The target is the tRNA threonylcarbamoyladenosine biosynthesis protein TsaE from Mucispirillum.

Target sequence: MKSEYILKTEEDTKNMAKEIAFDIKNKIIFLNGEIGAGKTTFTKYLVEAFGLKDEVCSPTFALENRYETENGLIIHFDLYRLKSEEELDMIGFYDTLKENATILIEWADKFNIEKYIKKYNIISFKIEDNNIRAVTIK

Starting nanobody, numbered sequentially along the chain: QVQLVETGGGLVQPGGSLRLSCTASGFTVSSYSMTWYRQAPGKQRELVAVIIIIGDKTNYTDSVRGRFTISRDNTKNMVYLQMNSLKPEDTAVYYCNVMAEDSWGQGTQVTVSS

Here is the predicted structure of the unmutated complex.
């Protein structure tokens, strides 16, 4: 798995998702980047690369979306709308992190969750000049 | 086409019970963490109960713990809130939703009064 990518087109995002899918399987991944930096597009192509089983589009919700795939469960969190750590605890967030799944978390820095997660990777998307996206994986 | 319809509210005396129902369409309630919120007059909407995907585990705010029970019936695509030992401070409009969604149905009024 490379530590850096330069994405000039949506096809580049699709190819990156395919390249790293095996390496991030069953890991906890923090997705960093501003709105429009490519996180949603990356998530779409990652789910496709895992082999999405459902052919009918399910509604997408703000907090938690689950994707059953040929290569396991993907759980996508976006913590933006949660208002407190109490709400985070009430949804069983930390219990969900123990599932055998690939877990993607946006807005992971909203609550100091990293103190309670021993092993995770970070994928950071940055918008560059000419609508190029610079991606770092740590 | 996501739609949530709350029913079962009413006027009840302190100590009484009510069962609220939430009919969901456009999605499967078993696939998401489902919630009940309430909003009392002049107050902000507050989270009351959650039923989460993992093991159908339930969580409650302190003010209702031990008195309220959230559950779901996946065959009917419904969520329930069994409310026992009702108190005047439970008077509110009750709403069901997918956790953290910002689109609300009409809700159902619960009034606890002697």
């Amino acid at each position: 798995m490379k530590s850096e990518y330069i994405l000039k087109t949506e096809e580049d995002t699709k190819n990156m998702a395919k390249e790293i899918a095996f390496d991030i399987k069953n890991k906890i991944i923090f997705l960093n980047g501003e709105i429009g930096a490519g996180k949603t597009t990356f998530t779409k192509y990652l789910v496709e690369a895992f082999g999405l089983k459902d052919e009918v589009c399910s509604p997408t919700f703000a907090l938690e979306n689950r994707y059953e795939t040929e290569n396991g469960l993907i759980i996508h969190f976006d913590l933006y709308r949660l208002k407190s750590e109490e709400e985070l605890d009430m949804i069983g967030f930390y219990d969900t992190l123990k599932e055998n799944a690939t877990i993607l978390i946006e807005w992971a820095d909203k609550f100091n969750i990293e103190k309670y997660i021993k092993k995770y990777n970070i994928i950071s998307f940055k918008i560059e000049d000419n609508n190029i996206r610079a991606v770092t994986i740590k | 086409q996501v739609q949530l319809v709350e029913t079962g509210g009413g006027l009840v005396q302190p100590g009484g019970s009510l069962r609220l129902s939430c009919t969901a369409s456009g999605f499967t309630v078993s696939s998401y963490s489902m919630t009940w919120y309430r909003q009392a007059p002049g107050k902000q909407r507050e989270l009351v109960a959650v039923i989460i995907i993992i093991g159908d585990k339930t969580n409650y705010t302190d003010s209702v713990r031990g008195r309220f029970t959230i559950s779901r019936d996946n065959t009917k695509n419904m969520v329930y809130l069994q409310m026992n030992s009702l108190k005047p401070e439970d008077t509110a409009v009750y709403y069901c939703n997918v956790m953290a969604e910002d689109s609300w149905g009409q809700g159902t009024q619960v009034t606890v009064s002697s």

Every structure and binding outcome described here is a computational prediction, not a measurement.

## Trial 1: Gly55

G55N, in CDR2, leaves predicted affinity essentially unchanged. Neither glycine nor asparagine makes a lasting contact with the target, which probably explains the indifference. The starting design remains the running best.

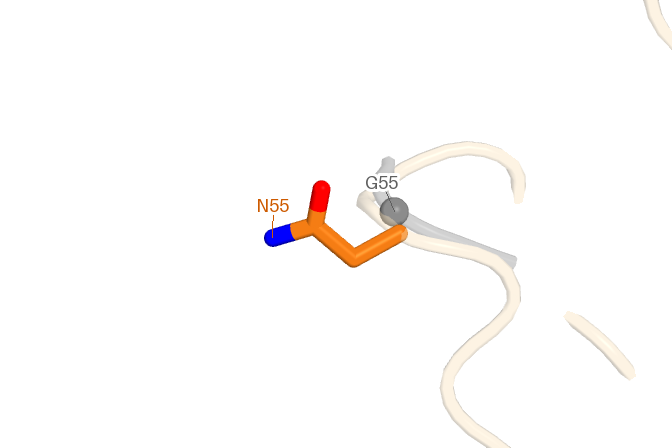
G55N, with no target residue near enough to draw; close-ups show old side chains in gray, new ones in orange and target residues in blue. These views use one predicted model apiece and draw its polar contacts as dashes; the discussion ignores those that don't recur across predictions.

## Trial 2: Asn59

The predicted effect of N59L, in CDR2, is strongly negative. Asparagine rests against target Met90 and hydrogen-bonds to its backbone. A leucine side chain cannot form that bond, a plausible cause, although the mutant has no reliable pose to inspect.

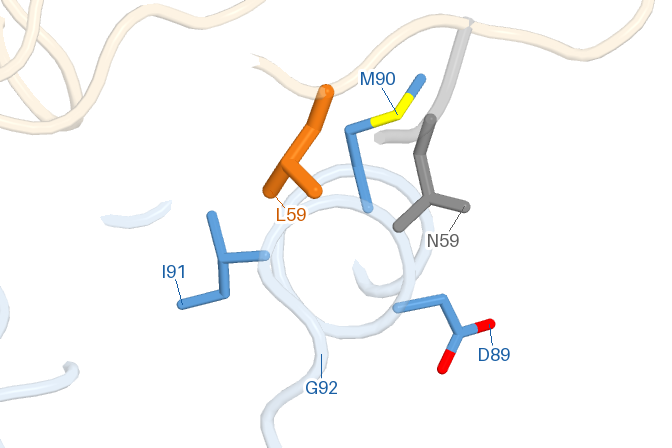
N59L beside target Asp89, Met90, Ile91 and Gly92.

## Trial 3: Gly26 and Glu101

G26W/E101W lowers predicted affinity. In CDR1, residue 26 only grazes target Pro59, before and after. In CDR3, Trp101 keeps glutamate's contact with target Phe61 but loses its hydrogen bond to the backbone of target Ala62. That loss may be the cost, though neither mutation is tested alone.

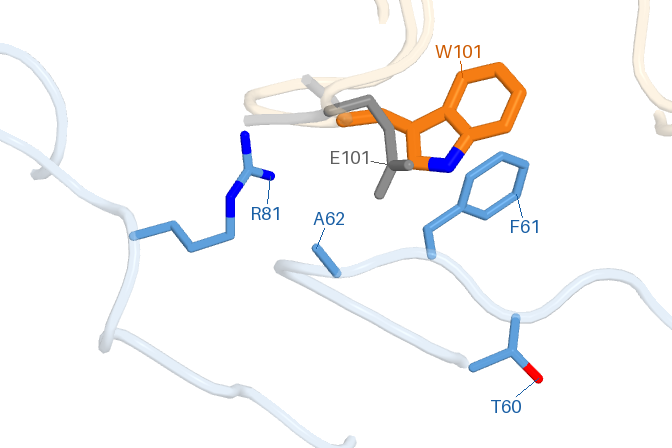
E101W with target Thr60, Phe61, Ala62 and Arg81.

## Trial 4: Tyr32 and Ala100

Y32I/A100G raises predicted affinity and becomes the running best. In CDR1, Ile32 still lies against target Phe61 but gives up tyrosine's hydrogen bond to the backbone of target Pro59. In CDR3, Gly100 loses alanine's contact with target Leu63 and just brushes target Arg81.

Elsewhere, framework Tyr37 gains a hydrogen bond to target Glu87, and framework Leu47 reaches target Glu86. Binder Ile54 replaces Ile53 against target Arg66, while binder Val2 and Phe27 leave target Pro59. The smaller side chains may let the nanobody settle differently, but neither mutation can take sole credit.

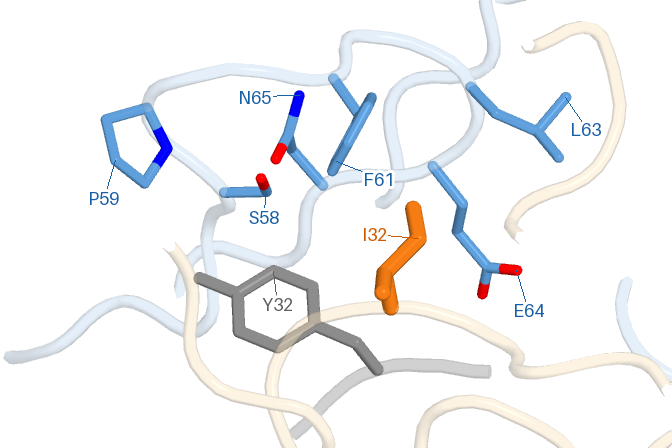
Y32I among target residues including Pro59, Phe61, Leu63 and Glu64.

## Trial 5: Phe27

With F27Y, in CDR1, predicted affinity is much lower. The ring now meets target Thr60 instead of Phe61, and binder Val2 and Ile32 lose Phe61 too. The added hydroxyl appears to disrupt the hydrophobic cluster around this target loop.

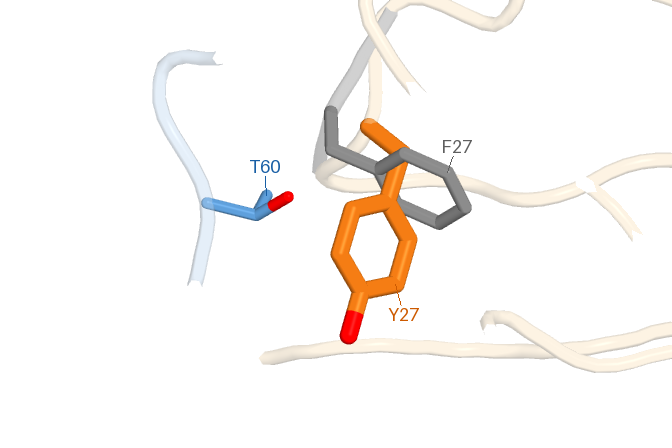
F27Y near target Thr60, with the old binder laid onto the new pose.

## Trial 6: Gly26 and Ile53

G26V/I53L has a large negative predicted effect. Binder residue 26 has no stable target contact in either form. In CDR2, Ile53 sits against target Val56, which leucine hardly reaches, and binder Asn59 loses its bond to the backbone of target Met90. Altered branching may displace CDR2, though losing a flexible glycine from CDR1 could also matter.

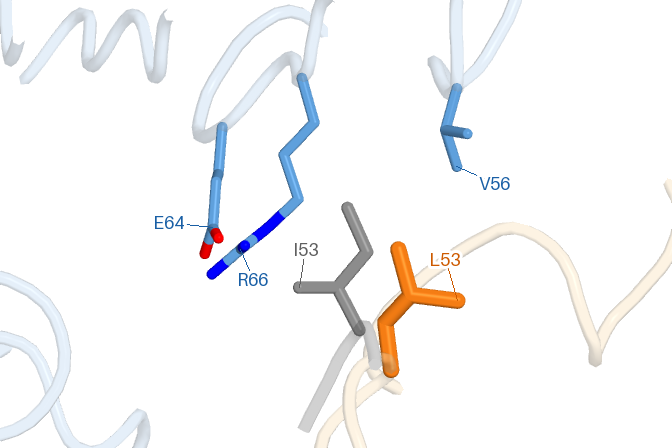
I53L with target Val56, Glu64 and Arg66.

## Trial 7: Ser33 and Asp102

Predicted affinity is far lower for S33G/D102E. In the running best, CDR1 Ser33 skims target Ile91 and CDR3 Asp102 forms a salt bridge with target Lys83. Glutamate keeps the charge but lengthens the reach, and glycine may loosen its loop. The mutant cannot be placed with confidence, so the cause stays open.

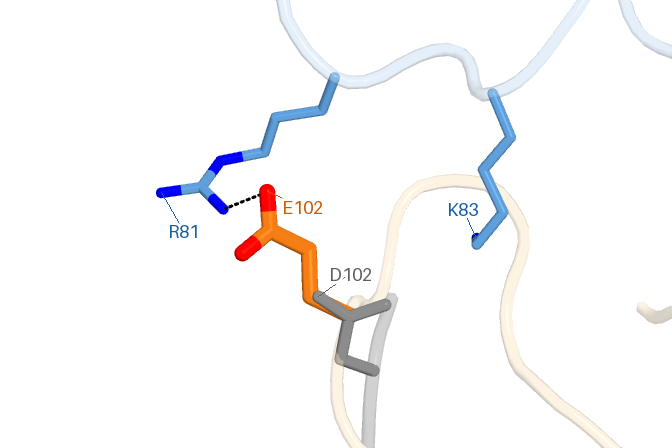
D102E beside target Arg81 and Lys83.

## Trial 8: Ile52 and Val98

For I52V/V98A, the predicted effect is negative. In CDR2, Val52 preserves the contact with target Ile91, whereas in CDR3, Ala98 no longer holds target Phe61. The pose shifts, separating binder Val2, Ile54 and Met99 from target Phe61, Arg66 and Leu82, respectively. Trimming both hydrophobic side chains probably leaves the interface underfilled.

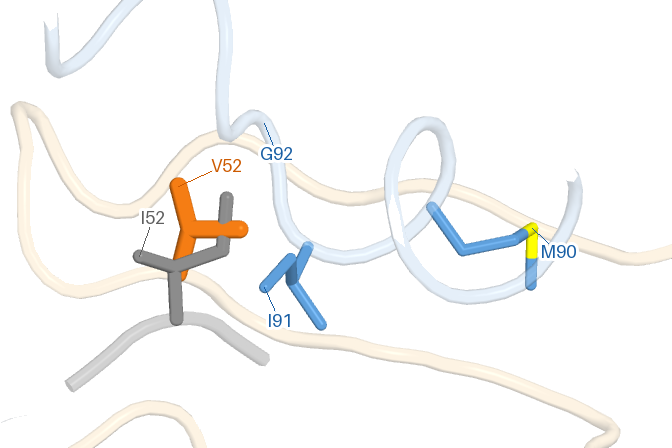
I52V with target Met90, Ile91 and Gly92.

## Trial 9: Ser33

S33M, in CDR1, gives lower predicted affinity. Methionine packs against target Ile91, which serine only skims, but binder Val2 loses target Phe61, and the framework contacts with target Glu86 and Glu87 disappear. The extra bulk seems to buy a local contact at the expense of the wider fit.

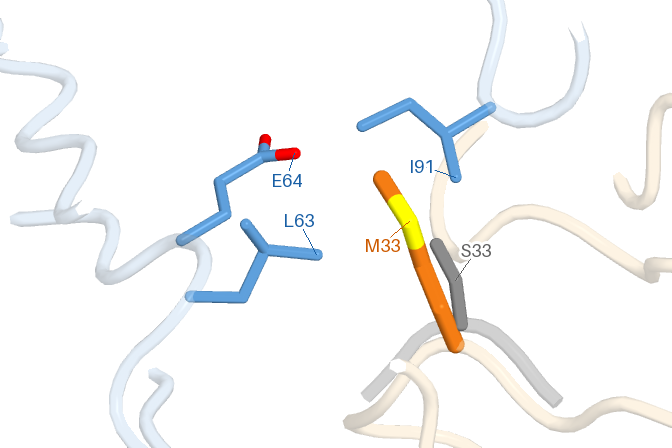
S33M among target Leu63, Glu64 and Ile91.

## Trial 10: Ser31 and Gly100

The predicted effect of S31D/G100S is negative. In CDR1, Asp31 keeps serine's contact with target Cys57 and adds target Ser58, while CDR3 Ser100 settles against target Arg81 and Leu82. However, binder Asn59 again loses its hydrogen bond to target Met90, which may outweigh the added packing.

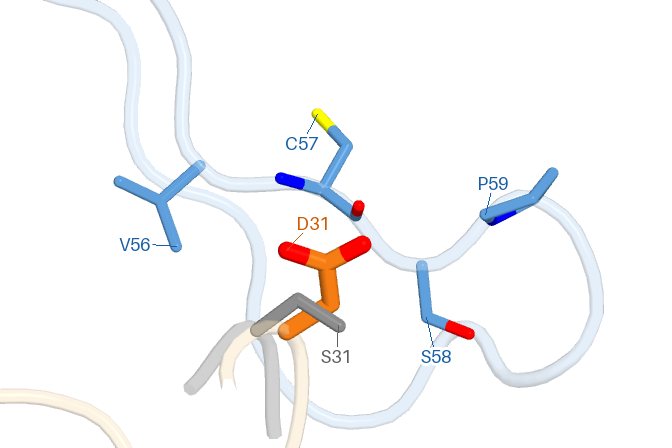
S31D alongside target Val56, Cys57, Ser58 and Pro59.

## Trial 11: Ser33 and Ile52

S33A/I52F sharply lowers predicted affinity. Both original residues face target Ile91, the serine lightly and the isoleucine closely. An aromatic ring could crowd that spot, or the serine hydroxyl could be needed, but no dependable pose emerges to show which.

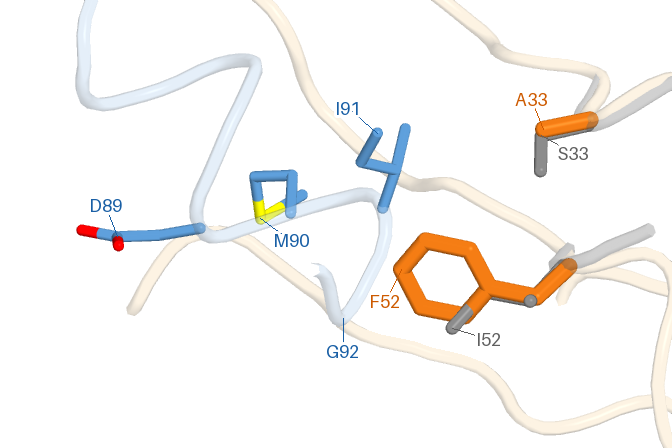
S33A/I52F laid onto the earlier design's pose, near target Asp89, Met90, Ile91 and Gly92.

## Trial 12: Ile52

I52P has a positive predicted effect and joins Y32I/A100G in the running best. Proline touches target Ile91 as isoleucine does, so its rigid ring may act through the shape of CDR2. Binder Val2 and Phe27 regain target Pro59, and binder Ile32 reaches target Glu64. In exchange, binder Tyr37 loses its bond to target Glu87, binder Leu47 leaves target Glu86, and binder Glu101 gives up a salt bridge with target Arg81.

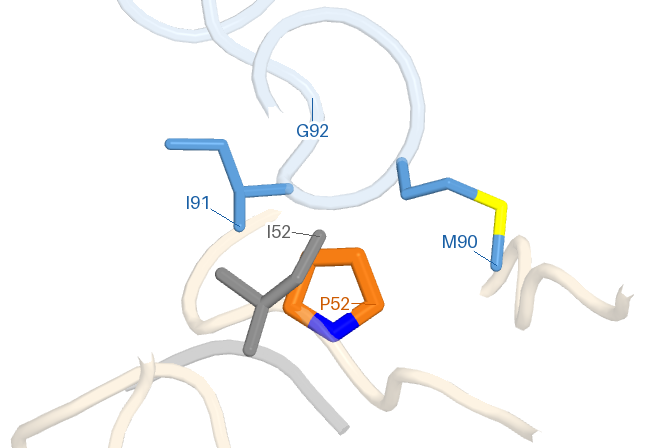
I52P with target Met90, Ile91 and Gly92.

## Trial 13: Ile53

With I53W, in CDR2, predicted affinity is about the same, and the running best stands. Tryptophan retains isoleucine's contact with target Arg66, adds packing against target Glu64 and Ile75, and hydrogen-bonds to that glutamate, as binder Ser33 now does too. The contacts do not explain why these additions bring no gain.

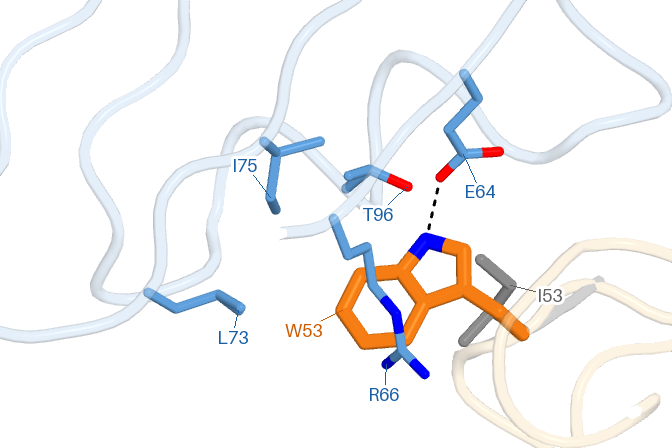
I53W among target Glu64, Arg66, Leu73, Ile75 and Thr96.

## Trial 14: Phe27 and Ser33

F27V/S33A, both in CDR1, has a strongly negative predicted effect. Binder Phe27 spans target Pro59 and Phe61, which valine is probably too short to do, while binder Ser33 lightly touches target Glu64 and Ile91. The mutant's pose is uncertain, and either mutation could be responsible.

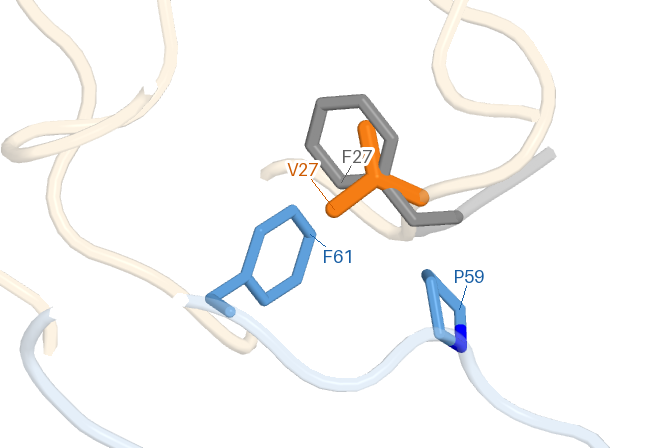
F27V laid onto the earlier design's pose, beside target Pro59 and Phe61.

## Trial 15: Ile32 and Met99

Predicted affinity is much lower with I32Y/M99F. The restored CDR1 tyrosine keeps target Phe61 but loses target Glu64. In CDR3, Phe99 meets the same target residues as methionine (Leu63, Leu82, Glu87 and Ile91), yet the backbone of binder Gly100 loses a hydrogen bond to target Arg81. A rigid ring may fit this largely hydrophobic site less well than flexible methionine, though the tyrosine could contribute.

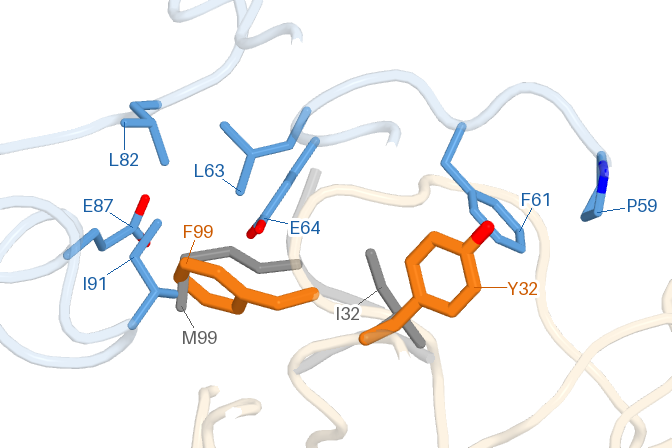
I32Y/M99F with target residues including Phe61, Leu63, Glu64, Leu82 and Ile91.

## Trial 16: Pro52 and Ile53

P52I/I53W gives higher predicted affinity and becomes the running best. Ile52, like proline, rests against target Ile91. Trp53 keeps the contact with target Arg66, extends to target Ile75 and hydrogen-bonds to target Glu64, a mixed surface suited to a broad ring bearing an NH donor.

Tryptophan makes no clear difference beside Pro52, and proline is preferred beside Ile53, so these CDR2 positions appear coupled. Perhaps the less constrained backbone seats the ring better, though the contacts do not establish this.

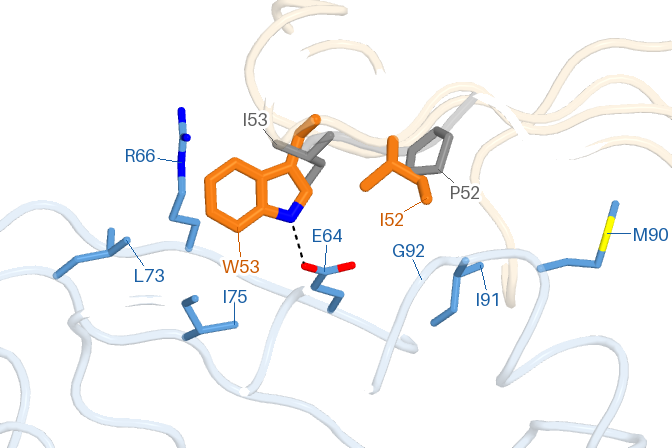
P52I/I53W with target residues including Glu64, Arg66, Ile75 and Ile91.

## What the predictions favor

The best design overall carries Y32I/I53W/A100G, with a confidently modelled interface and much higher predicted affinity than the start.

Final sequence: QVQLVETGGGLVQPGGSLRLSCTASGFTVSSISMTWYRQAPGKQRELVAVIIWIGDKTNYTDSVRGRFTISRDNTKNMVYLQMNSLKPEDTAVYYCNVMGEDSWGQGTQVTVSS

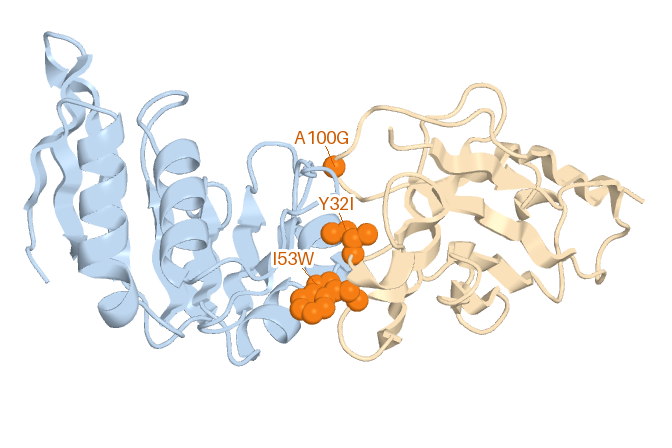
The final complex, with the target pale blue, the binder pale orange and side chains that differ from the start as orange spheres.

The predictions favor hydrophobic cover for two target patches. At the target's Pro59 and Phe61 loop, that means binder Phe27, Ile32 and Val98, assisted by Val2. Around the target helix bearing Met90 and Ile91, it means binder Leu47, Val50 and Ile52, plus a flexible Met99 that also reaches target Leu63 and Leu82. On the target strands carrying Glu64, Arg66 and Ile75, binder Trp53 is favored when paired with Ile52.

Polar contacts complete the modelled interface. Binder Asn59 has the best support, since predicted affinity falls whenever its bond to the backbone of target Met90 is lost. Binder Glu101 bonds to the backbone of target Ala62, and binder Lys57 pairs with target Asp95. Target Arg81 engages both the binder's Gly100 backbone and its Asp102.

The predictions argue against tyrosine at binder position 27, methionine at 33 and leucine at 59. With less certainty, because the mutations come in pairs, they also disfavor shrinking residues 27, 33 or 98 and placing aromatic rings at 52, 99 or 101. Added packing tends not to pay when it disturbs the cluster around target Phe61 or the bond to target Met90.